Mutations in a helical minibinder against a Stutzerimonas stutzeri DUF2591 protein

The starting design is an 86-residue minibinder of four helices, set against strands and neighbouring residues of a DUF2591 domain-containing protein from Stutzerimonas stutzeri. All structures and binding effects described here are computed, not measured.

Target sequence: MTLVEVKTTELIGPALDWAVAKAEGYDEGWLLRQMNNPNPATRAIPAYSTDWSQGGPLIEQYRMHICPIVYDGIGMTQCWIDSCDNRFIDSTPLIAAMRCLVVAKLGDTVQIPSELIQ

Starting binder sequence: SAESVRSLRDLAASVLNALPDEEVGLRLFAGVLRSIEEGRTGPAVLAEHVRAILEALAKAEGMDQEQKERLREKAQRLLERVEREQ

Co-folded model of the target and the binder:
Amino acid sequence: MTLVEVKTTELIGPALDWAVAKAEGYDEGWLLRQMNNPNPATRAIPAYSTDWSQGGPLIEQYRMHICPIVYDGIGMTQCWIDSCDNRFIDSTPLIAAMRCLVVAKLGDTVQIPSELIQ
Amino acid sequence: SAESVRSLRDLAASVLNALPDEEVGLRLFAGVLRSIEEGRTGPAVLAEHVRAILEALAKAEGMDQEQKERLREKAQRLLERVEREQ
């Protein structure tokens, strides 16, 4: 399993969710075992940025700012955490919030399994 | 394809959060989101959006060059895929 260095601001989807799990203290070996688990009924793949039951508690825990904005008639969400100068905009609040979390906790870069990178 | 639409949405969001000029990024992302909302997601429309992103990356000043190159490469791969879908 090859890890590659990725800028946290470029994370999306499974790579973003992996980074959230790492930021939340999950063991890297355990996460790799979940990725390699062939049984979908028992594997625990992080889905923080697409599953409110996973990401919502983190928004509450870190007291994140969730700000709806409108640009040229299109709704978007801007998120930030008071302790971090970075603000992120996305069409969904979970994605924007989880990007804020990983930048605040992990800084500029993170090691991600290469198969999670498109 | 649905995969290409998702890739474009994700790319535009990454570009918005990476471009030094937030207004350019917002315009690009909003354009992509509008096309998706209106159901205009044929390969030619997707390619038009990717080309606009490539142009904005080429003109960007003050952007981290390694990040610009990675986003340019992603955009180029997506463009090639979308053009094959035409």
């Amino acid at each position: 399993m090859t890890l590659v260095e990725v800028k946290t601001t470029e994370l999306i989807g499974p790579a973003l969710d992996w980074a959230v799990a790492k930021a939340e203290g999950y063991d890297e070996g355990w996460l790799l075992r979940q990725m390699n688990n062939p049984n979908p009924a028992t594997r625990a793949i992080p889905a923080y940025s697409t599953d409110w039951s996973q990401g919502g508690p983190l928004i509450e825990q870190y007291r994140m700012h969730i700000c709806p904005i409108v640009y040229d008639g299109i709704g978007m969400t801007q998120c930030w955490i008071d302790s971090c100068d970075n603000r992120f905009i996305d069409s969904t609040p979970l994605i924007a919030a989880m990007r804020c979390l990983v930048v605040a906790k992990l800084g500029d870069t993170v090691q991600i399994p290469s198969e999670l990178i498109q | 394809s649905a995969e290409s639409v998702r890739s474009l949405r994700d790319l535009a969001a990454s570009v918005l959060n990476a471009l030094p000029d937030e207004e350019v990024g917002l315009r690009l992302f909003a354009g992509v989101l509008r096309s998706i909302e209106e159901g205009r997601t044929g390969p030619a429309v997707l390619a038009e959006h990717v080309r606009a992103i490539l142009e904005a990356l080429a003109k960007a000043e003050g952007m981290d060059q390694e990040q610009k190159e990675r986003l340019r490469e992603k955009a180029q791969r997506l463009l090639e895929r979308v053009e094959r879908e035409q």

Binder helix 1 lies along target residues Phe88 to Ser91 and also meets Ile12. Helix 2 covers a largely hydrophobic surface formed by the target's Tyr71, Ile74 and Met76. Helix 4 and a nearby loop make polar contacts with target Lys7 and Glu10. This design is the first lead, and each variant is made from, and compared with, the current lead.

(1) Glu37→Arg, in helix 2, is expected to enhance affinity. The glutamate only grazes target Ile74, while the arginine lightly reaches both Gly73 and Ile74. These contacts explain little, though a positive charge may suit the neighbourhood of target Asp72 better than a negative one. This variant becomes the current lead.

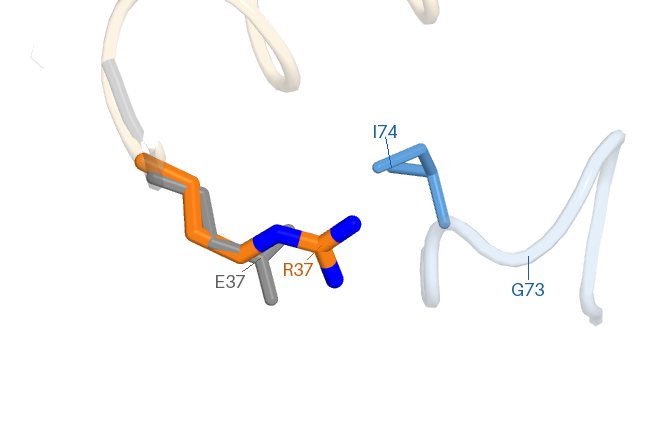
Glu37→Arg beside target Gly73 and Ile74, with the old side chain in gray, the new one in orange and target residues in blue. Only one of the repeated predictions is pictured each time, with dashes for its possible hydrogen bonds; the text follows the consensus of the predictions, so the two can differ.

(2) Arg27→Lys, also in helix 2, is expected to leave affinity about the same. Both side chains rest against target Tyr71, which suggests that either long, positively charged residue can serve here. The current lead keeps Arg27.

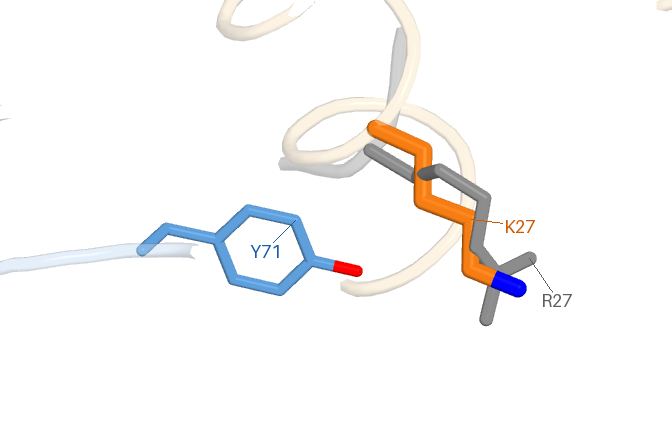
Arg27→Lys next to target Tyr71.

(3) Together, Arg9→Ile, Ser14→Thr and Glu83→Arg are expected to reduce affinity greatly. In the lead, Arg9 of helix 1 forms a salt bridge with target Asp90 and a hydrogen bond with Ser91. The variant sits in a different pose, with Ile9 against target Pro57 and Glu60. Position 14 exchanges a faint contact with target Arg99 for a hydrogen bond to Ser53, and position 83 in helix 4 has no steady contact in either design. Losing the arginine may release the original pose, but the three effects are not separated. The variant is dropped.

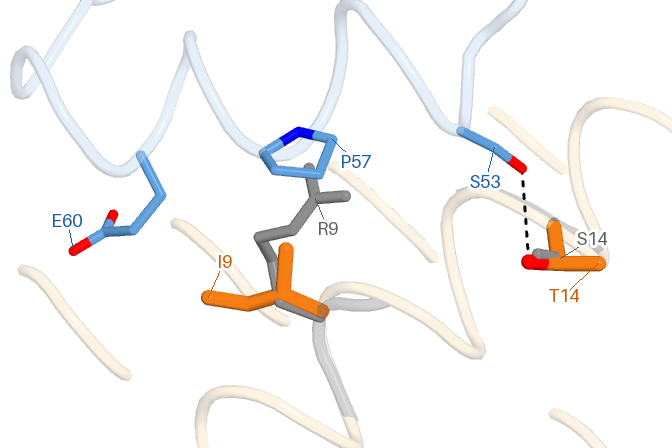
Arg9→Ile and Ser14→Thr with target Ser53, Pro57 and Glu60, the old binder superimposed on the new pose.

(4) Leu26→His with Arg70→Tyr is expected to reduce affinity sharply. In the lead, Leu26 of helix 2 nestles among target Tyr71, Met76 and Ile89, while Arg70 of helix 4 pairs with target Glu10, close to the like charge of Lys7. The variant cannot be placed reliably on the target, so its contacts are unknown. A polar ring in a hydrophobic site and the removal of a salt bridge are both plausible costs. Neither mutation is kept.

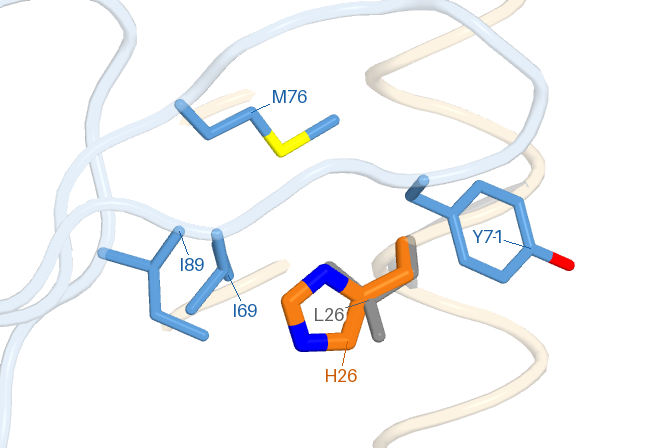
Leu26→His among target Ile69, Tyr71, Met76 and Ile89, the variant superimposed on the earlier design's pose.

(5) The single mutation Leu33→Val is expected to reduce affinity. From helix 2, leucine reaches target Ile74, Met76 and Ser91. The shorter valine no longer meets Met76, and the hydrogen bond from binder Arg9 to target Ser91 also disappears. The site appears to need reach as well as hydrophobic character, and Leu33 stays.

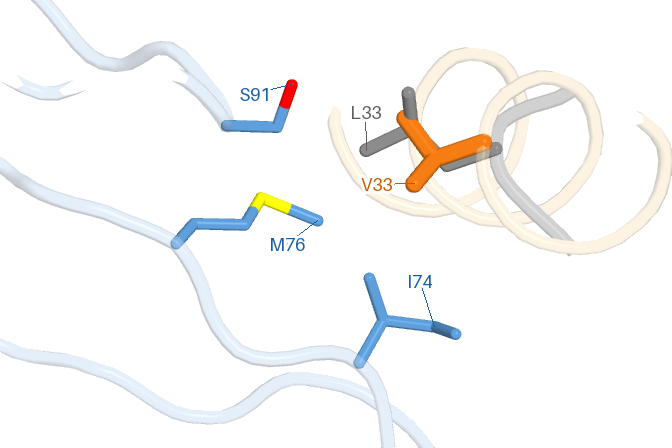
Leu33→Val with target Ile74, Met76 and Ser91.

(6) Combining Asp10→Glu and Asn17→Leu in helix 1 is expected to reduce affinity substantially. Either acid at position 10 lies against target Ile12. Leucine preserves the contact of Asn17 with target Phe88, but its side chain cannot hydrogen-bond to the backbone of Ile89, a likely contributor to the loss. Elsewhere, binder Arg37 gains a hydrogen bond to the backbone of target Gly73, and binder Arg70 loses its packing against target Glu10. The current lead stands.

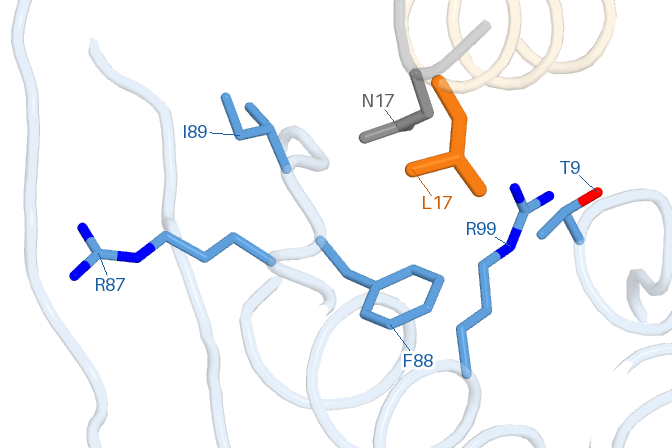
Asn17→Leu near target Phe88 and Ile89, with Thr9, Arg87 and Arg99 also drawn.

(7) Ser14→Thr paired with Ala52→Lys is expected to enhance affinity. Serine in helix 1 just brushes target Arg99, whereas threonine, with its extra methyl group, also brushes Glu10 and Ile12. Position 52 in helix 3 makes no lasting target contact before or after, and binder Arg70 loses its packing on target Glu10. Threonine may fill the interface a little better, but the gain cannot be assigned to either mutation alone. Both enter the current lead.

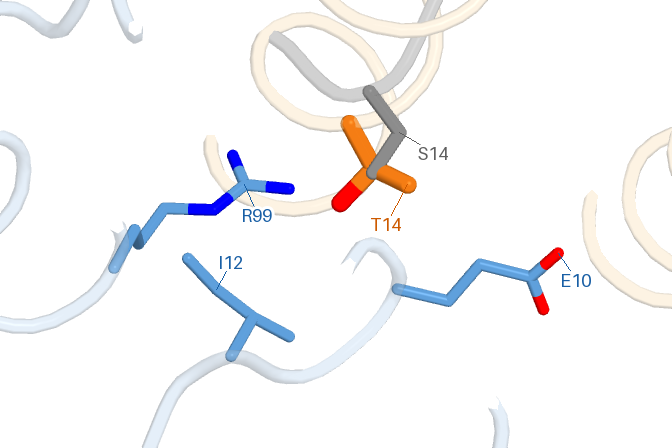
Ser14→Thr with target Glu10, Ile12 and Arg99.

(8) In helix 2, Phe29→Ile and Arg37→His are together expected to reduce affinity greatly. The phenyl ring spans target Met76, Asp90 and Ser91, while isoleucine reaches only Met76. Histidine keeps a faint contact with target Ile74 but loses that with Gly73. Reduced coverage at position 29 is a likely cost, and a new hydrogen bond from binder Thr14 to target Arg99 does not rescue the variant, which is set aside.

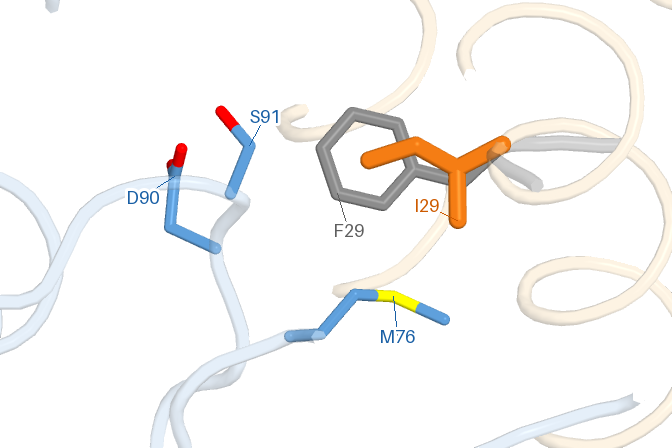
Phe29→Ile with target Met76, Asp90 and Ser91.

(9) The triple mutation Ala13→Gly, Leu16→Val and Gln65→Pro is expected to enhance affinity. In helix 1, position 13 adds target Ile89 to its light contacts with Asp90 and Arg99, while position 16 goes from packing against Ile89 to skimming it. Position 65 in helix 4 has no steady contact with either side chain. Nearby, binder Asp64 recovers the salt bridge to target Lys7 seen in the starting design, and binder Gln67 gains a hydrogen bond to target Thr9. Smaller residues may let helix 1 settle closer, and proline may steady the start of helix 4, although neither effect is isolated. All three are carried forward.

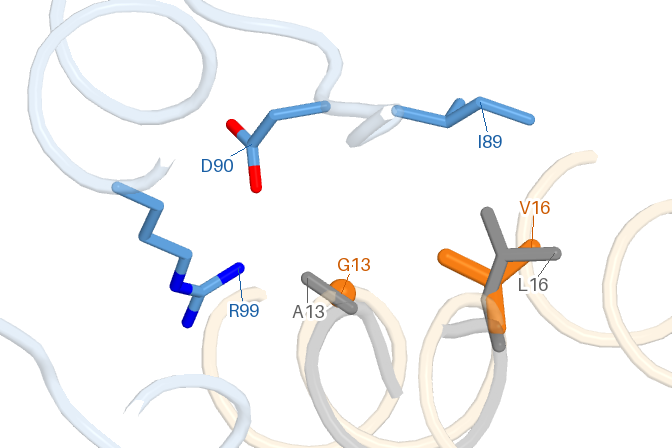
Ala13→Gly and Leu16→Val beside target Ile89, Asp90 and Arg99.

(10) Introducing Arg9→His and Asp10→Glu is expected to reduce affinity by a wide margin. Histidine retains the hydrogen bond to target Ser91 but, being shorter and mostly uncharged, forms no salt bridge with Asp90. Position 10 still rests on target Ile12. Added packing of binder Phe29 on target Ile89 and binder Gln67 on target Lys7 does not compensate. The missing salt bridge is the most evident explanation, and the lead is unchanged.

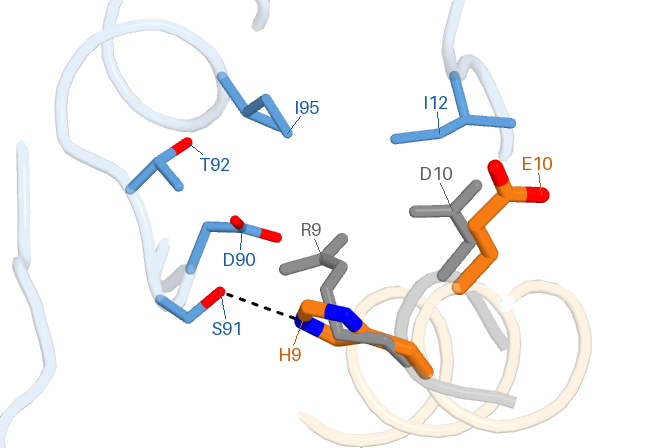
Arg9→His and Asp10→Glu with target Ile12, Asp90, Ser91, Thr92 and Ile95.

(11) Phe29→Asp with Arg34→Tyr is expected to reduce affinity severely. In the lead, Arg34 of helix 2 engages target Asp72 through a salt bridge and a backbone hydrogen bond, and leans on Ile74. No dependable pose emerges for the variant. Tyrosine cannot supply that charge, and aspartate would put a small acid where the Phe29 ring lies against target Met76, Asp90 and Ser91, so either change could be harmful. Both are discarded.

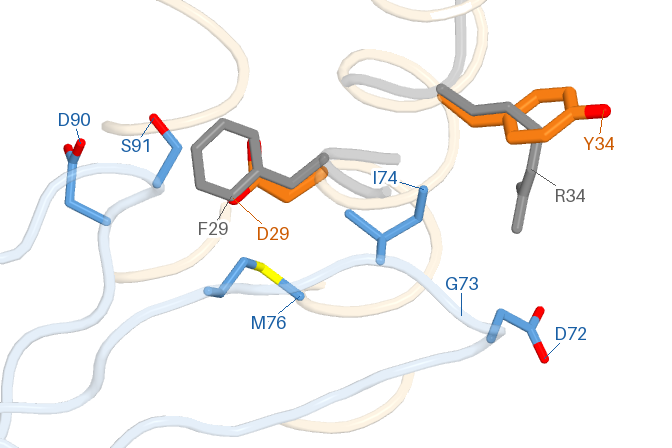
Phe29→Asp and Arg34→Tyr with target Asp72, Ile74, Met76, Asp90 and Ser91.

(12) Made together, Asp10→Phe and Asn17→Thr are expected to reduce affinity greatly. Phenylalanine contacts target Ile12, as aspartate does. Threonine touches target Thr9 and Phe88 but lacks the hydrogen bond to the Ile89 backbone, and binder Phe29 loses contact with target Ser91. Alongside variant 6, this suggests that the reach and geometry of the asparagine amide matter, although both variants also alter position 10. The current lead is retained.

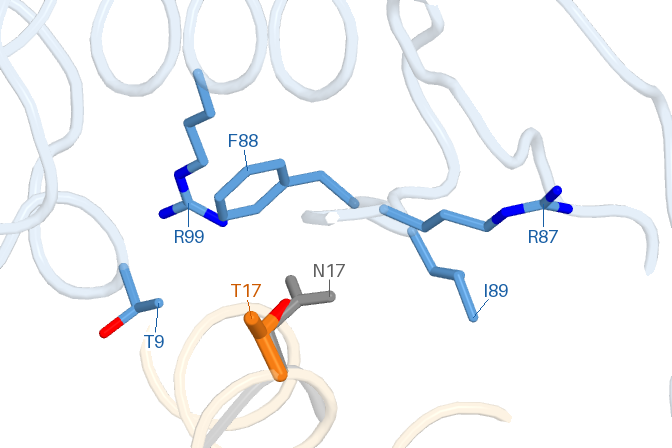
Asn17→Thr among target Thr9, Arg87, Phe88, Ile89 and Arg99.

(13) On its own, Arg9→Glu is expected to reduce affinity sharply. The hydrogen bond to target Ser91 survives, but the salt bridge with Asp90 is lost as the binder's charge reverses. With no accompanying mutation, this is the clearest sign that position 9 favors a positive charge and that the hydrogen bond alone is insufficient. Arg9 remains.

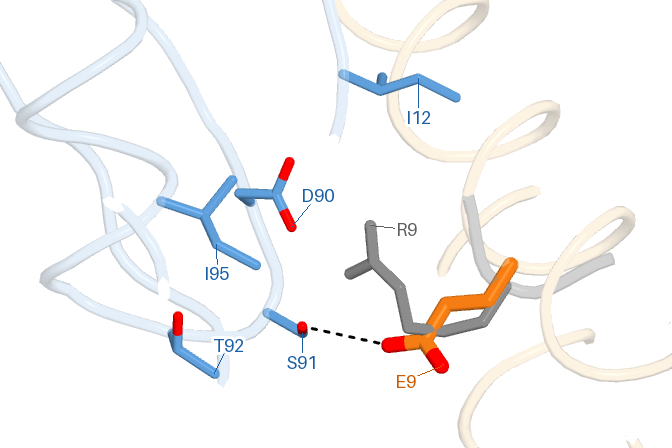
Arg9→Glu near target Asp90 and Ser91, with Ile12, Thr92 and Ile95 also drawn.

(14) The pair Arg9→Met and Phe29→Ile is expected to reduce affinity substantially. In the lead, both original residues contact target Asp90 and Ser91, and the ring also covers Met76. The variant's placement is too uncertain to give contacts. Methionine offers length without charge and isoleucine lacks the broad ring, so two holds on the same target segment are probably weakened at once. The variant is not adopted.

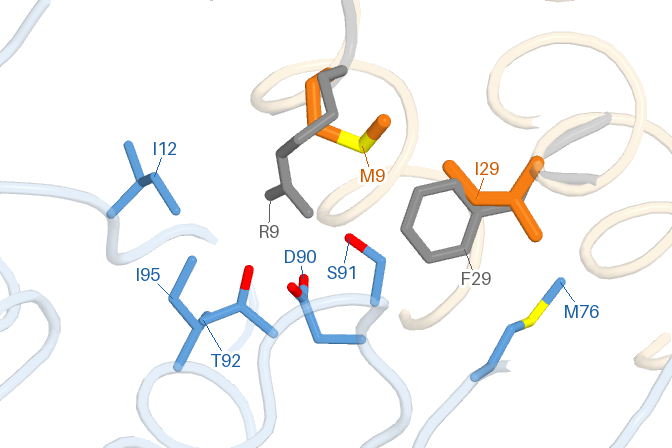
Arg9→Met and Phe29→Ile with target Met76, Asp90 and Ser91, the variant superimposed on the earlier design's pose.

(15) Gly13→Glu, in helix 1, is expected to reduce affinity greatly. Glycine makes only glancing contact with target Ile89, Asp90 and Arg99. Glutamate presses against the last two, bringing its negative charge close to that of Asp90. Binder Phe29 loses contact with target Ser91 and binder Gln67 its hydrogen bond to target Glu10, though binder Arg70 gains packing on target Lys7. Repulsion and crowding probably both contribute, and Gly13 is kept.

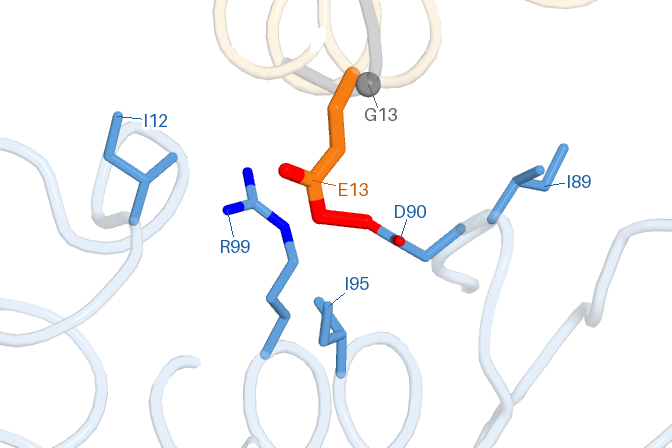
Gly13→Glu among target Ile12, Ile89, Asp90, Ile95 and Arg99.

(16) Asp10→Glu, Phe29→His and Leu71→Gln are jointly expected to reduce affinity by a large margin. Position 10 stays against target Ile12, and position 71 in helix 4 still only grazes target Glu10. Histidine keeps target Met76 and Asp90 but loses Ser91, and binder Arg9 loses its bonds to both Asp90 and Ser91. At target Lys7, packing by binder Asp64 and Gln67 replaces the Asp64 salt bridge. The smaller, more polar ring may unsettle the Arg9 site, though the other mutations could share responsibility. None is retained.

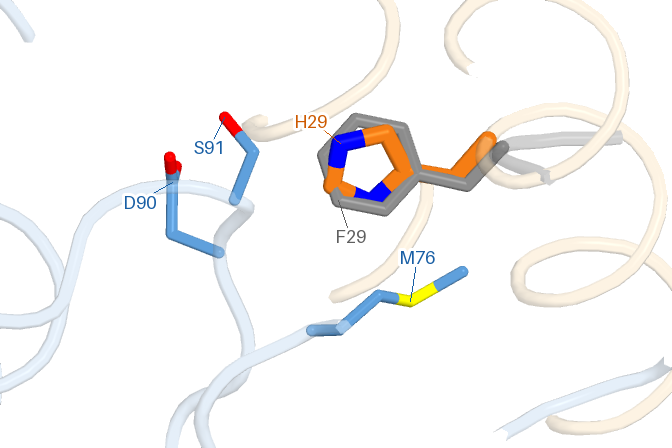
Phe29→His with target Met76, Asp90 and Ser91.

The best design overall is variant 9, which carries Ala13→Gly, Ser14→Thr, Leu16→Val, Glu37→Arg, Ala52→Lys and Gln65→Pro. Together these are expected to enhance affinity greatly over the starting design. Its interface is predicted with confidence, and the final model includes hydrogen bonds from binder Thr14 to target Arg99 and from binder Arg37 to the backbone of target Gly73.

Final binder sequence: SAESVRSLRDLAGTVVNALPDEEVGLRLFAGVLRSIREGRTGPAVLAEHVRKILEALAKAEGMDPEQKERLREKAQRLLERVEREQ

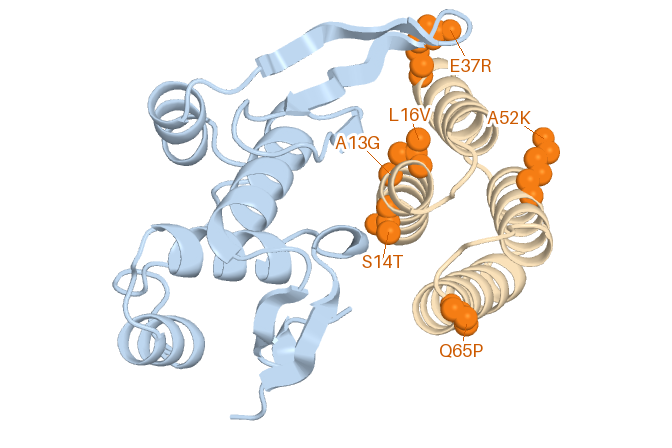
The whole final complex, with the target in pale blue, the binder in pale orange and side chains that differ from the start as orange spheres.

Against this target, the predictions favor a hydrophobic face on helix 2, with Leu26, Ala30 and a full-length Leu33 over target Tyr71, Ile74 and Met76, and the broad ring of Phe29 spanning target Met76, Asp90 and Ser91. Around it they favor specific polar partners: Arg9 for target Asp90, Asn17 for the Ile89 backbone, and arginines at 34 and 37 for Asp72 and Gly73. Binder Asp64, Gln67 and Arg70 serve the polar patch at target Lys7, Thr9 and Glu10, and binder position 27 accepts arginine or lysine. Compact residues at 13, 14 and 16 appear to suit helix 1.

Single mutations support the preferences at binder positions 9, 13, 33 and 37, while the others rest on combined mutations or modelled contacts. The predictions favor avoiding acidic side chains at 9 and 13 beside target Asp90, smaller or more polar residues at 26, 29 and 33, and any replacement that gives up the Arg9 salt bridge or the hydrogen bond from Asn17 to the target backbone.